# Nanobody variants against a gamma carbonic anhydrase family protein

Target, a gamma carbonic anhydrase family protein from Chloroflexota: MPRIADSTLVSETAYVIGDVEIGENSSVWHGAVIRGDLGEGQIGAGMRIGSGTHIEDNAVVHSATAIGNNVVIGHGAVVEAFKVGDNVLIGNNATLMATSEVGNFCVVAAGAVVLPGMRIPDRSFVVGAPAQIKGEVSAEHIEHMRLTRSLMAALAEEYKKDRSPVQRPE

Starting nanobody (VHH): QVQLVESGGGLVRTGGSLRLSCAASGSSSRLIYFKWYRQAPGLQREWIATILTRRYIKYASSVEGRFTGSRENEETVYLYLNNLEPEDTAVYYCEVFVRDLFQAYWGQGTQVTVSS

Backbone model:
């Protein structure tokens, strides 16, 4: 049974199953799938997702054991990385393949494919398929990431308040 | 390719009001936020407001209660300047952040002059 902080939004169309923990003030959006069902008898093989982390529409999070705080996982992204650090932006439709690791303050560009075993150091700006480190994340990039998270947080709060019903024929 | 145009500036008397607008064009990606700044001659650029959604707008304390931001649609925002004072005289700039380009763009600014 997932353990999800009360302040975290989970869309009615998201599917969260297994040994999953999600911290405060995060959000899980429409159609997202989070599966904490890996680990062949290993203790602690569940999925741990931090606070202020936003998992956008149709993203898939599976195989990962730790995703940090203040992470944005873009629309349709596939995250199977062993670890994603804090303050990371994962672009739309990016793929982080099993056993990869992403450090803190990284940007993985939209559509990038991070191959198995690849280790991305802190503050890396990563592009392409297969992914390559193209440069270092700047302070300006970090501010833009923060504002992106602020947008997600604002939208999550509006969604919680509105709880706009799907228009359904009677 | 992204173009950002501010407009609506002009000369007004103390106590007057203006509506500034900022329009973005040429982007095929989501516009995450708009920001308003101003810069008076010889001074540092000052943040005025950040517009995230129609309902989520933050203001600098120096203008809160007098200035109101709004988001008309995905590409256009406004800044309503009320109860203007001579110290509000500045060039007002808009910034927009384009998500998939991971880049901010700035306009050329619009002059606001408040006379006694």
């Amino acid at each position: 049974m997932p353990r999800i902080a009360d302040s975290t939004l989970v869309s009615e169309t998201a599917y969260v199953i297994g040994d999953v923990e999600i911290g405060e003030n995060s959000s899980v959006w429409h159609g997202a799938v989070i599966r904490g069902d890996l680990g062949e008898g290993q203790i602690g093989a569940g999925m741990r997702i931090g606070s202020g982390t936003h998992i956008e529409d149709n993203a898939v999070v599976h195989s990962a054991t730790a995703i940090g705080n203040n992470v944005v996982i873009g629309h349709g992204a596939v995250v199977e990385a062993f670890k994603v650090g804090d303050n990371v932006l994962i672009g739309n439709n990016a793929t982080l393949m099993a056993t990869s690791e992403v450090g803190n303050f990284c940007v993985v560009a939209a559509g990038a494919v991070v191959l198995p075993g690849m280790r991305i150091p802190d503050r890396s700006f990563v592009v392409g398929a297969p992914a390559q480190i193209k440069g270092e994340v700047s302070a300006e990039h970090i501010e833009h990431m923060r504002l992106t998270r602020s947008l997600m947080a604002a939208l999550a709060e509006e969604y919680k308040k509105d709880r706009s019903p799907v228009q359904r024929p009677e | 390719q992204v173009q950002l145009v501010e407009s609506g500036g002009g000369l007004v008397r103390t106590g007057g009001s203006l509506r500034l607008s900022c329009a973005a064009s040429g982007s095929s990606s989501r516009l995450i936020y708009f920001k308003w700044y101003r810069q008076a001659p010889g001074l540092q650029r000052e943040w005025i407001a950040t517009i995230l959604t129609r309902r989520y707008i933050k203001y600098a304390s120096s203008v809160e209660g007098r200035f109101t931001g709004s988001r008309e649609n995905e590409e256009t925002v406004y800044l309503y300047l009320n109860n203007l004072e001579p110290e509000d005289t500045a060039v007002y700039y808009c910034e927009v952040f384009v998500r998939d380009l991971f880049q901010a763009y700035w306009g050329q600014g619009t002059q606001v002059t408040v006379s006694s």

The site centers on a helical stretch of the target from E140 to E158, with glutamates at both ends and H144, L147 and L151 between them. Target strand residues L89, V107 and F125 and loop residues E56, H75 and N92 lie alongside. Numbering is sequential along each chain and follows no antibody scheme.

All structures and outcomes here are computed, and none has been measured. Each variant is compared with the parent, the best design up to that point.

## T53S+R99Q+F102E

This triple mutation is predicted to weaken binding. In the parent, binder R99 in CDR3 forms a salt bridge with target E56 and a hydrogen bond with N92. Nearby F102 packs against target V107, F125, H141, H144 and M145, while T53 in CDR2 only grazes the helix. The variant cannot be placed reliably on the target. Removing a positive charge and putting an acid in a largely nonpolar pocket could both be costly, but their effects cannot be separated.

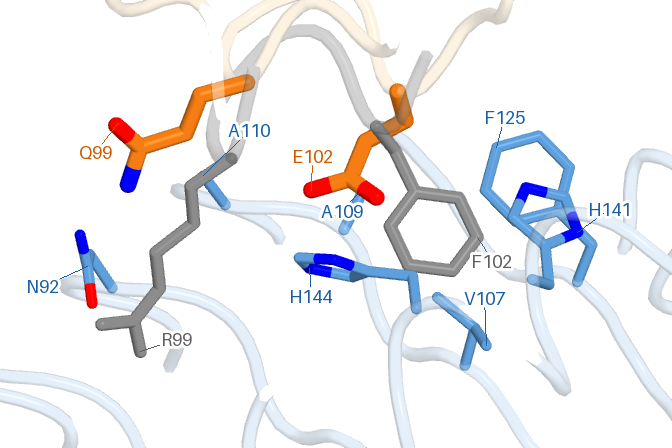
F102E and R99Q near target N92, V107, F125, H141 and H144, with old side chains in gray, new ones in orange and target residues in blue. Throughout, dashed lines are the polar contacts of just the one model drawn; only those that persist from model to model count as bonds in the text.

## L52D

Predicted affinity decreases with L52D. The CDR2 leucine rests on target L151, whereas the aspartate variant has no dependable modelled pose. A short, charged side chain is probably a poor partner for this hydrophobic part of the helix.

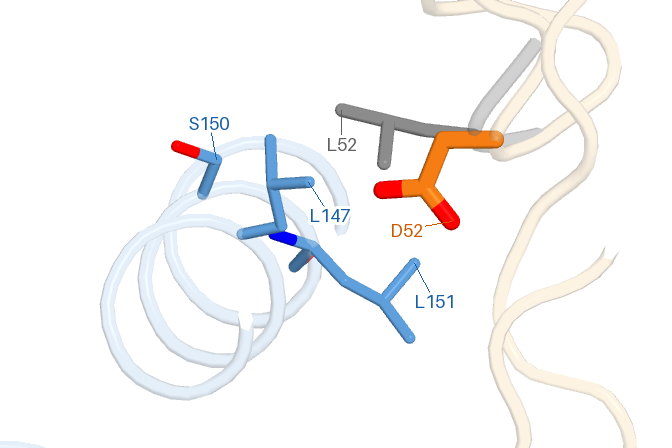
L52D, laid onto the parent's pose, near target L147, S150 and L151.

## F102M

F102M leaves predicted affinity about the same, and the parent is retained. Methionine keeps the contacts with target V107 and H141 but loses those with F125, H144 and M145. The pocket appears to accept a flexible hydrophobic side chain in place of the ring.

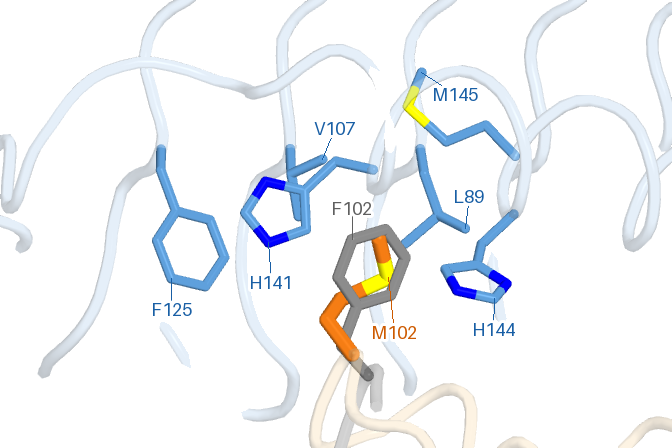
F102M among target L89, V107, F125, H141, H144 and M145.

## D100E

No appreciable change in binding is predicted for D100E, which is not adopted. The CDR3 aspartate only brushes target N92, and the longer glutamate brushes N92 and A110. The extra reach preserves the charge and finds no firm partner.

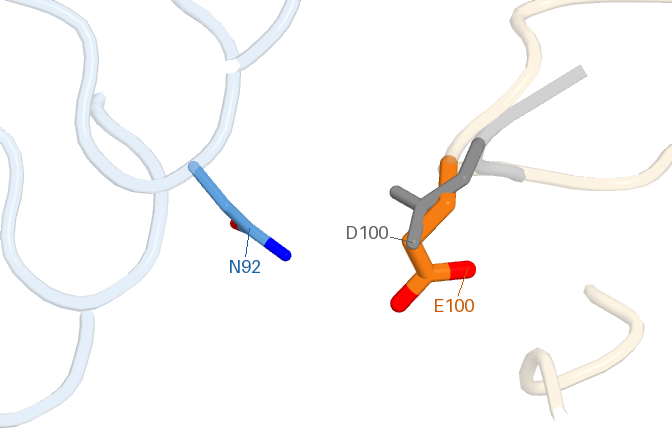
D100E beside target N92.

## F102D

The F102D variant is expected to be a weaker binder. Phenylalanine's packing around target V107, F125 and M145 gives way to an uncertain binding arrangement. Given that methionine is tolerated, the likely problem is aspartate's charge and small size, which suit a hydrophobic pocket poorly.

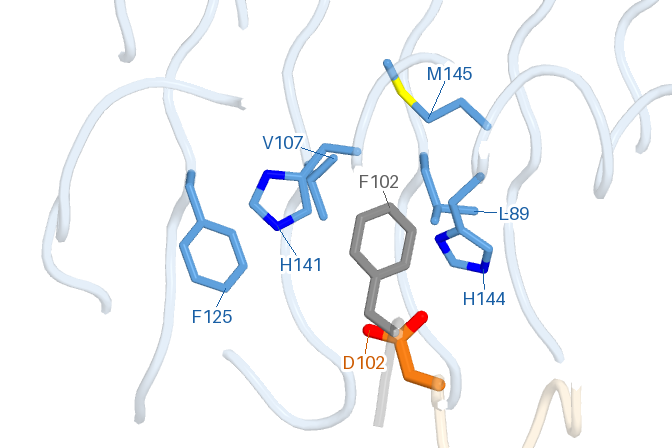
F102D in the pocket of target L89, V107, F125, H141, H144 and M145.

## I32N

I32N is predicted to strengthen binding and enters the parent. The CDR1 isoleucine packs against target L151, while asparagine makes no persistent contact with the target. Elsewhere, binder R99 gains packing against target L89. A polar residue here may let the neighboring loops settle better, although the contacts alone do not explain the gain.

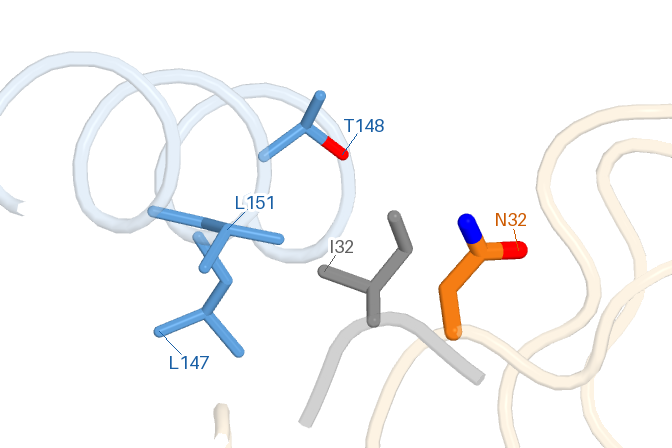
I32N near target L147, T148 and L151.

## K35R

Predicted affinity increases with K35R, and the mutation is carried forward. Lysine at this CDR1 position makes only glancing contact with target E143 and L147. Arginine forms salt bridges with E140 and E143 and packs against L147, while binder Y56 gains contact with target E158. The longer reach and broad guanidinium group plausibly suit this acidic end of the helix.

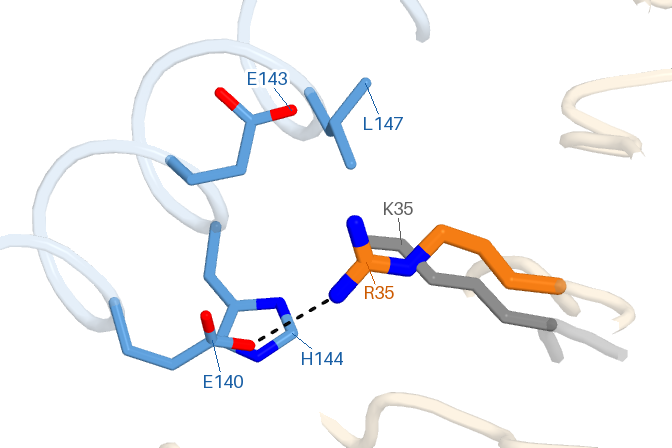
K35R beside target E140, E143, H144 and L147.

## F97S

F97S is predicted to diminish binding sharply. The CDR3 phenylalanine lies against target H144, and with serine the model finds no convincing placement for the binder. Serine is probably too small to cover the histidine, and the lost ring may also have supported the loop's shape.

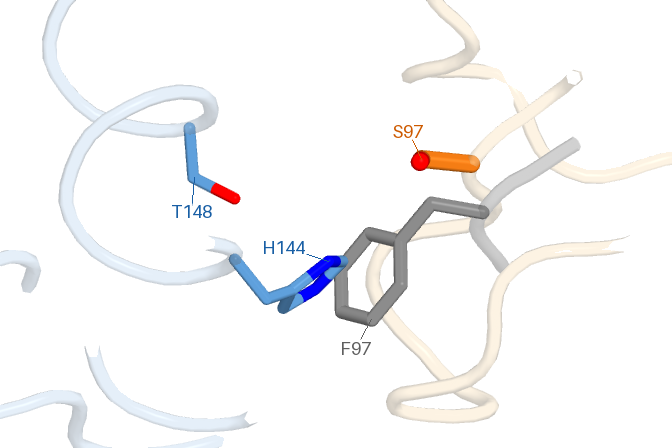
F97S near target H144 and T148.

## Y56K

The Y56K variant is expected to be a stronger binder and becomes the parent. Tyrosine in CDR2 packs against target A154 and E158, whereas lysine keeps only A154. Binder L52 now packs against target L151, and T53 against L155 and E158, although binder R35 loses its salt bridge to target E140. The benefit may come from closer seating of CDR2. A positive charge could also suit the nearby glutamates, but the lysine forms no salt bridge.

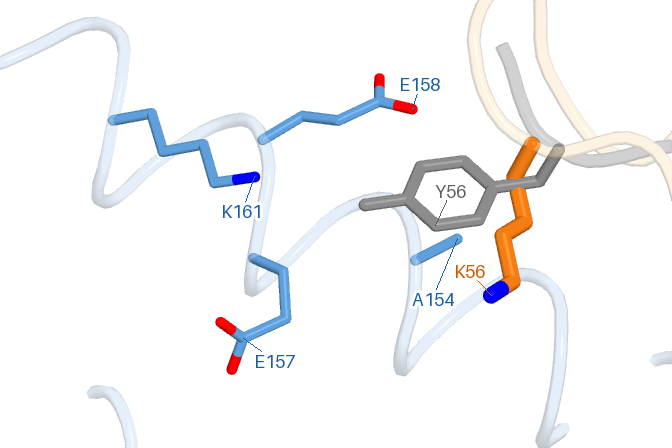
Y56K near target A154, E157, E158 and K161.

## N32F

Predicted affinity decreases markedly with N32F. Asparagine in the parent just reaches target L151, while phenylalanine packs against both T148 and L151. However, binder T53 and R55 lose their packing against target E158, and R55 loses a salt bridge with D162. The ring may wedge CDR2 away from the helix, consistent with the earlier advantage of asparagine over isoleucine.

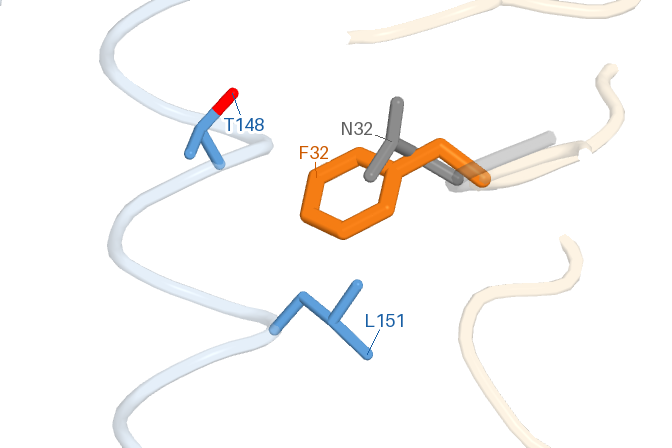
N32F beside target T148 and L151.

## A104R

A104R is predicted to weaken binding substantially. The CDR3 alanine has little contact with target H144. Arginine packs against that histidine and forms a salt bridge with target E140, and a close approach of like charges between binder E95 and E140 disappears. These changes all look favorable, so the contacts do not account for the result.

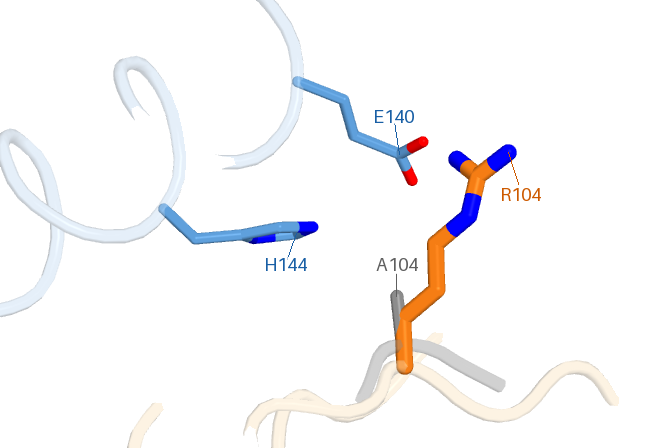
A104R beside target E140 and H144.

## Y33F

The model predicts that Y33F diminishes binding. The CDR1 tyrosine hydrogen-bonds to target H144 and packs against L147. Phenylalanine packs against both but lacks the hydroxyl, and binder R35 and E95 hydrogen-bond to H144 instead. In CDR2, T53 loses target L155, and R55 loses E158 and D162. The hydroxyl may therefore help hold the binder in a position that serves both loops.

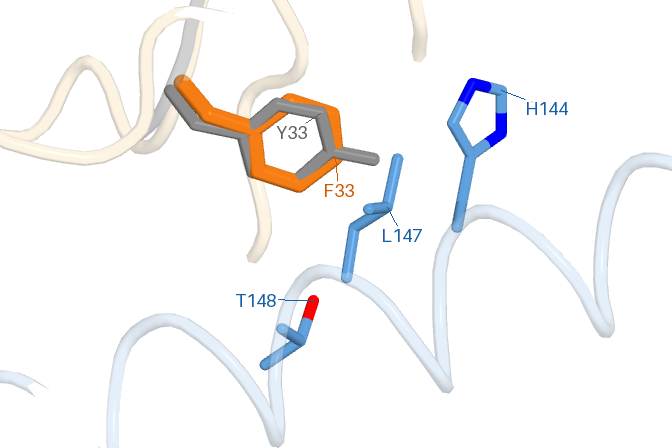
Y33F near target H144, L147 and T148.

## R99D

The R99D variant is expected to be a much weaker binder. Arginine makes the salt bridge to target E56, hydrogen-bonds to N92 and packs against L89 and T148. Aspartate retains only a faint contact with N92, and binder T53 loses target L155. The short acid probably fails to span this gap and carries the wrong charge for E56.

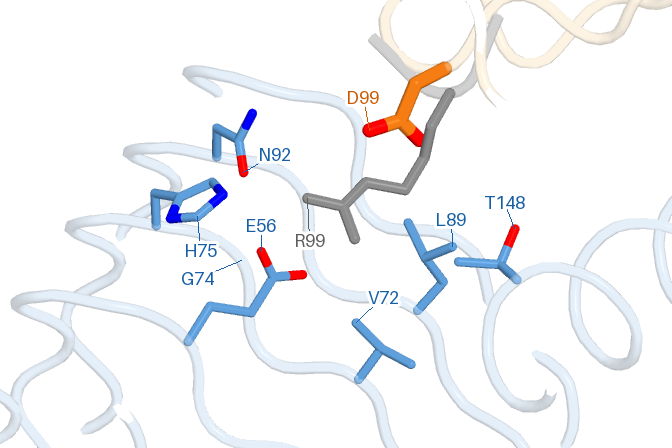
R99D among target E56, H75, L89, N92 and T148.

## R55Y+K58M+A104D

Together, these mutations are predicted to boost binding, and all three pass into the parent. In CDR2, Y55 keeps the arginine's packing against target E158 but not its salt bridge with D162. K58M removes a positive charge close to target R146 and leaves methionine lightly touching L147. In CDR3, D104 packs against target H144 more than alanine does, though it sits near the like-charged E140.

Packing is also gained between binder L31 and target H75, binder Y33 and target L151, and binder F102 and target L89. Binder R35 loses its salt bridge with target E143, and binder R99 loses target L89 and N92. Relief of repulsion and broader packing may outweigh these losses, but no single mutation can be credited.

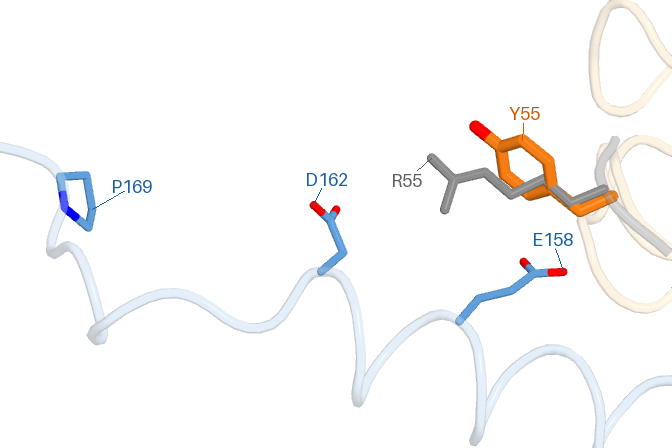
R55Y near target E158, D162 and P169.

## N32S+R35W+F97P

A large decrease in affinity is predicted for this combination. In the parent, binder N32 grazes target L151, R35 packs against L147 and F97 covers H144. The variant yields no trustworthy pose. Proline removes the ring that F97S also removes and constrains the backbone, while tryptophan may crowd the helix. The individual contributions remain unresolved.

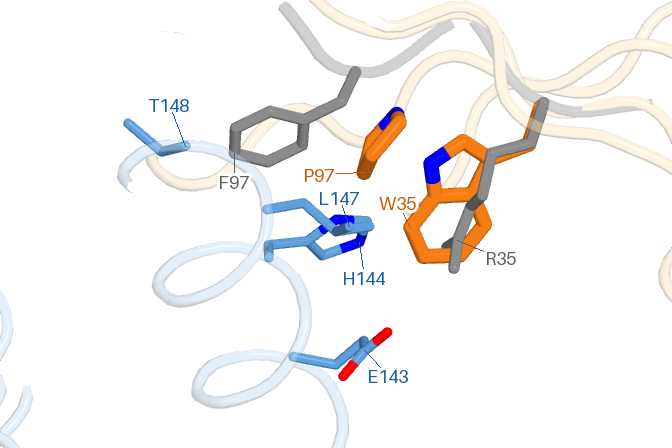
R35W and F97P, laid onto the parent's pose, near target E143, H144, L147 and T148.

## F102Q

F102Q is predicted to weaken binding greatly. Of phenylalanine's contacts with target L89, V107, F125, H141, H144 and M145, glutamine keeps only V107. Binder L31 and Y33 also lose packing against target H75 and L151, respectively. Binder N32 gains a hydrogen bond to target T148 and R99 recovers L89 and N92, apparently without compensating. Glutamine is neutral and close to methionine in size, which suggests that the pocket needs hydrophobicity itself.

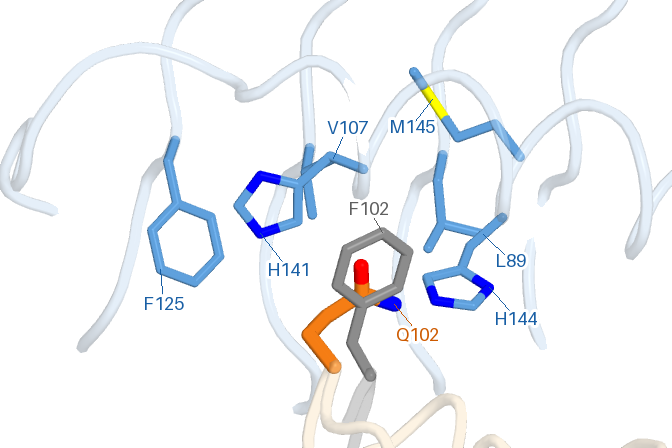
F102Q within target L89, V107, F125, H141, H144 and M145.

## L52G

With L52G, predicted affinity decreases steeply. Leucine in this parent packs against target S150 and L151, and without its side chain the binder has no well-defined position. Glycine may also loosen CDR2. Together with L52D, the result points to a need for nonpolar bulk here.

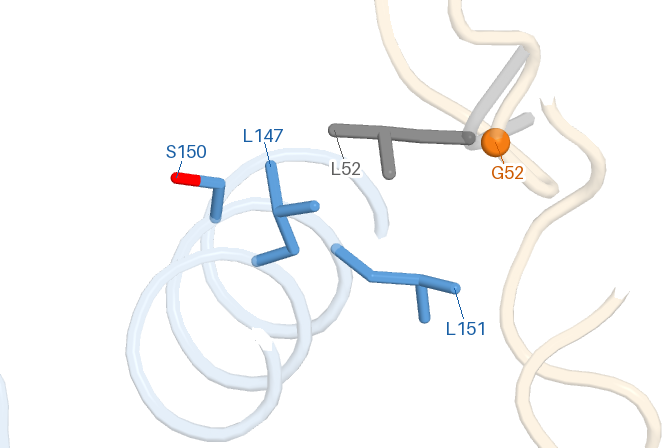
L52G, laid onto the parent's pose, near target L147, S150 and L151.

## L31H

The L31H variant is expected to bind about as well as the parent, which is kept. Like the CDR1 leucine, histidine packs against target H75, and it adds a hydrogen bond to that residue. Binder D104 meanwhile loses its packing against target H144. The new bond brings no evident net benefit, perhaps because it only replaces bonds to water.

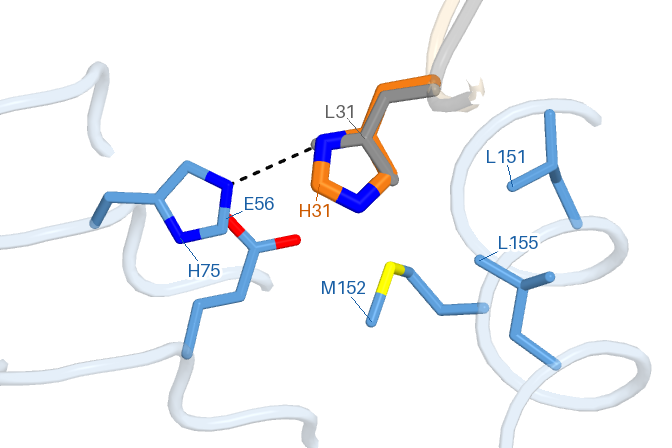
L31H near target E56, H75, L151, M152 and L155.

## Final design and site preferences

The best design overall carries I32N+K35R+R55Y+Y56K+K58M+A104D. It is expected to be a much stronger binder than the starting nanobody, and its interface is modelled with confidence.

Final sequence: QVQLVESGGGLVRTGGSLRLSCAASGSSSRLNYFRWYRQAPGLQREWIATILTRYKIMYASSVEGRFTGSRENEETVYLYLNNLEPEDTAVYYCEVFVRDLFQDYWGQGTQVTVSS

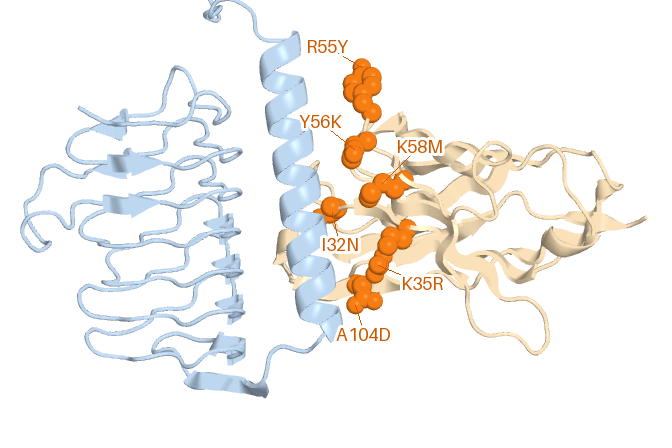
The final complex, with the target in pale blue, the binder in pale orange and side chains that differ from the start as orange spheres.

The predictions favor hydrophobic packing along the target helix and in the adjoining pocket. Binder position 102 needs a large nonpolar side chain, phenylalanine or methionine, against target V107 and H141. Binder L52 covers target S150 and L151, and binder F97 covers target H144. Tyrosine is preferred to phenylalanine at binder position 33, probably for its hydrogen bond to H144.

Among charged residues, the predictions favor arginine at binder position 99, paired with target E56. They also favor arginine at 35 and lysine at 56, although neither forms a salt bridge in the final model. Binder position 32 does best with asparagine and little direct contact, while 31 and 100 tolerate the substitutions tried. Y55, M58 and D104 are supported only as a set.

The changes to avoid are polar or acidic residues at binder position 102, small replacements at 52 or 97, charge reversal at 99, a bulky ring at 32 and arginine at 104. The last two add contacts yet lower predicted affinity, so a new contact has to be judged by how the whole design fares.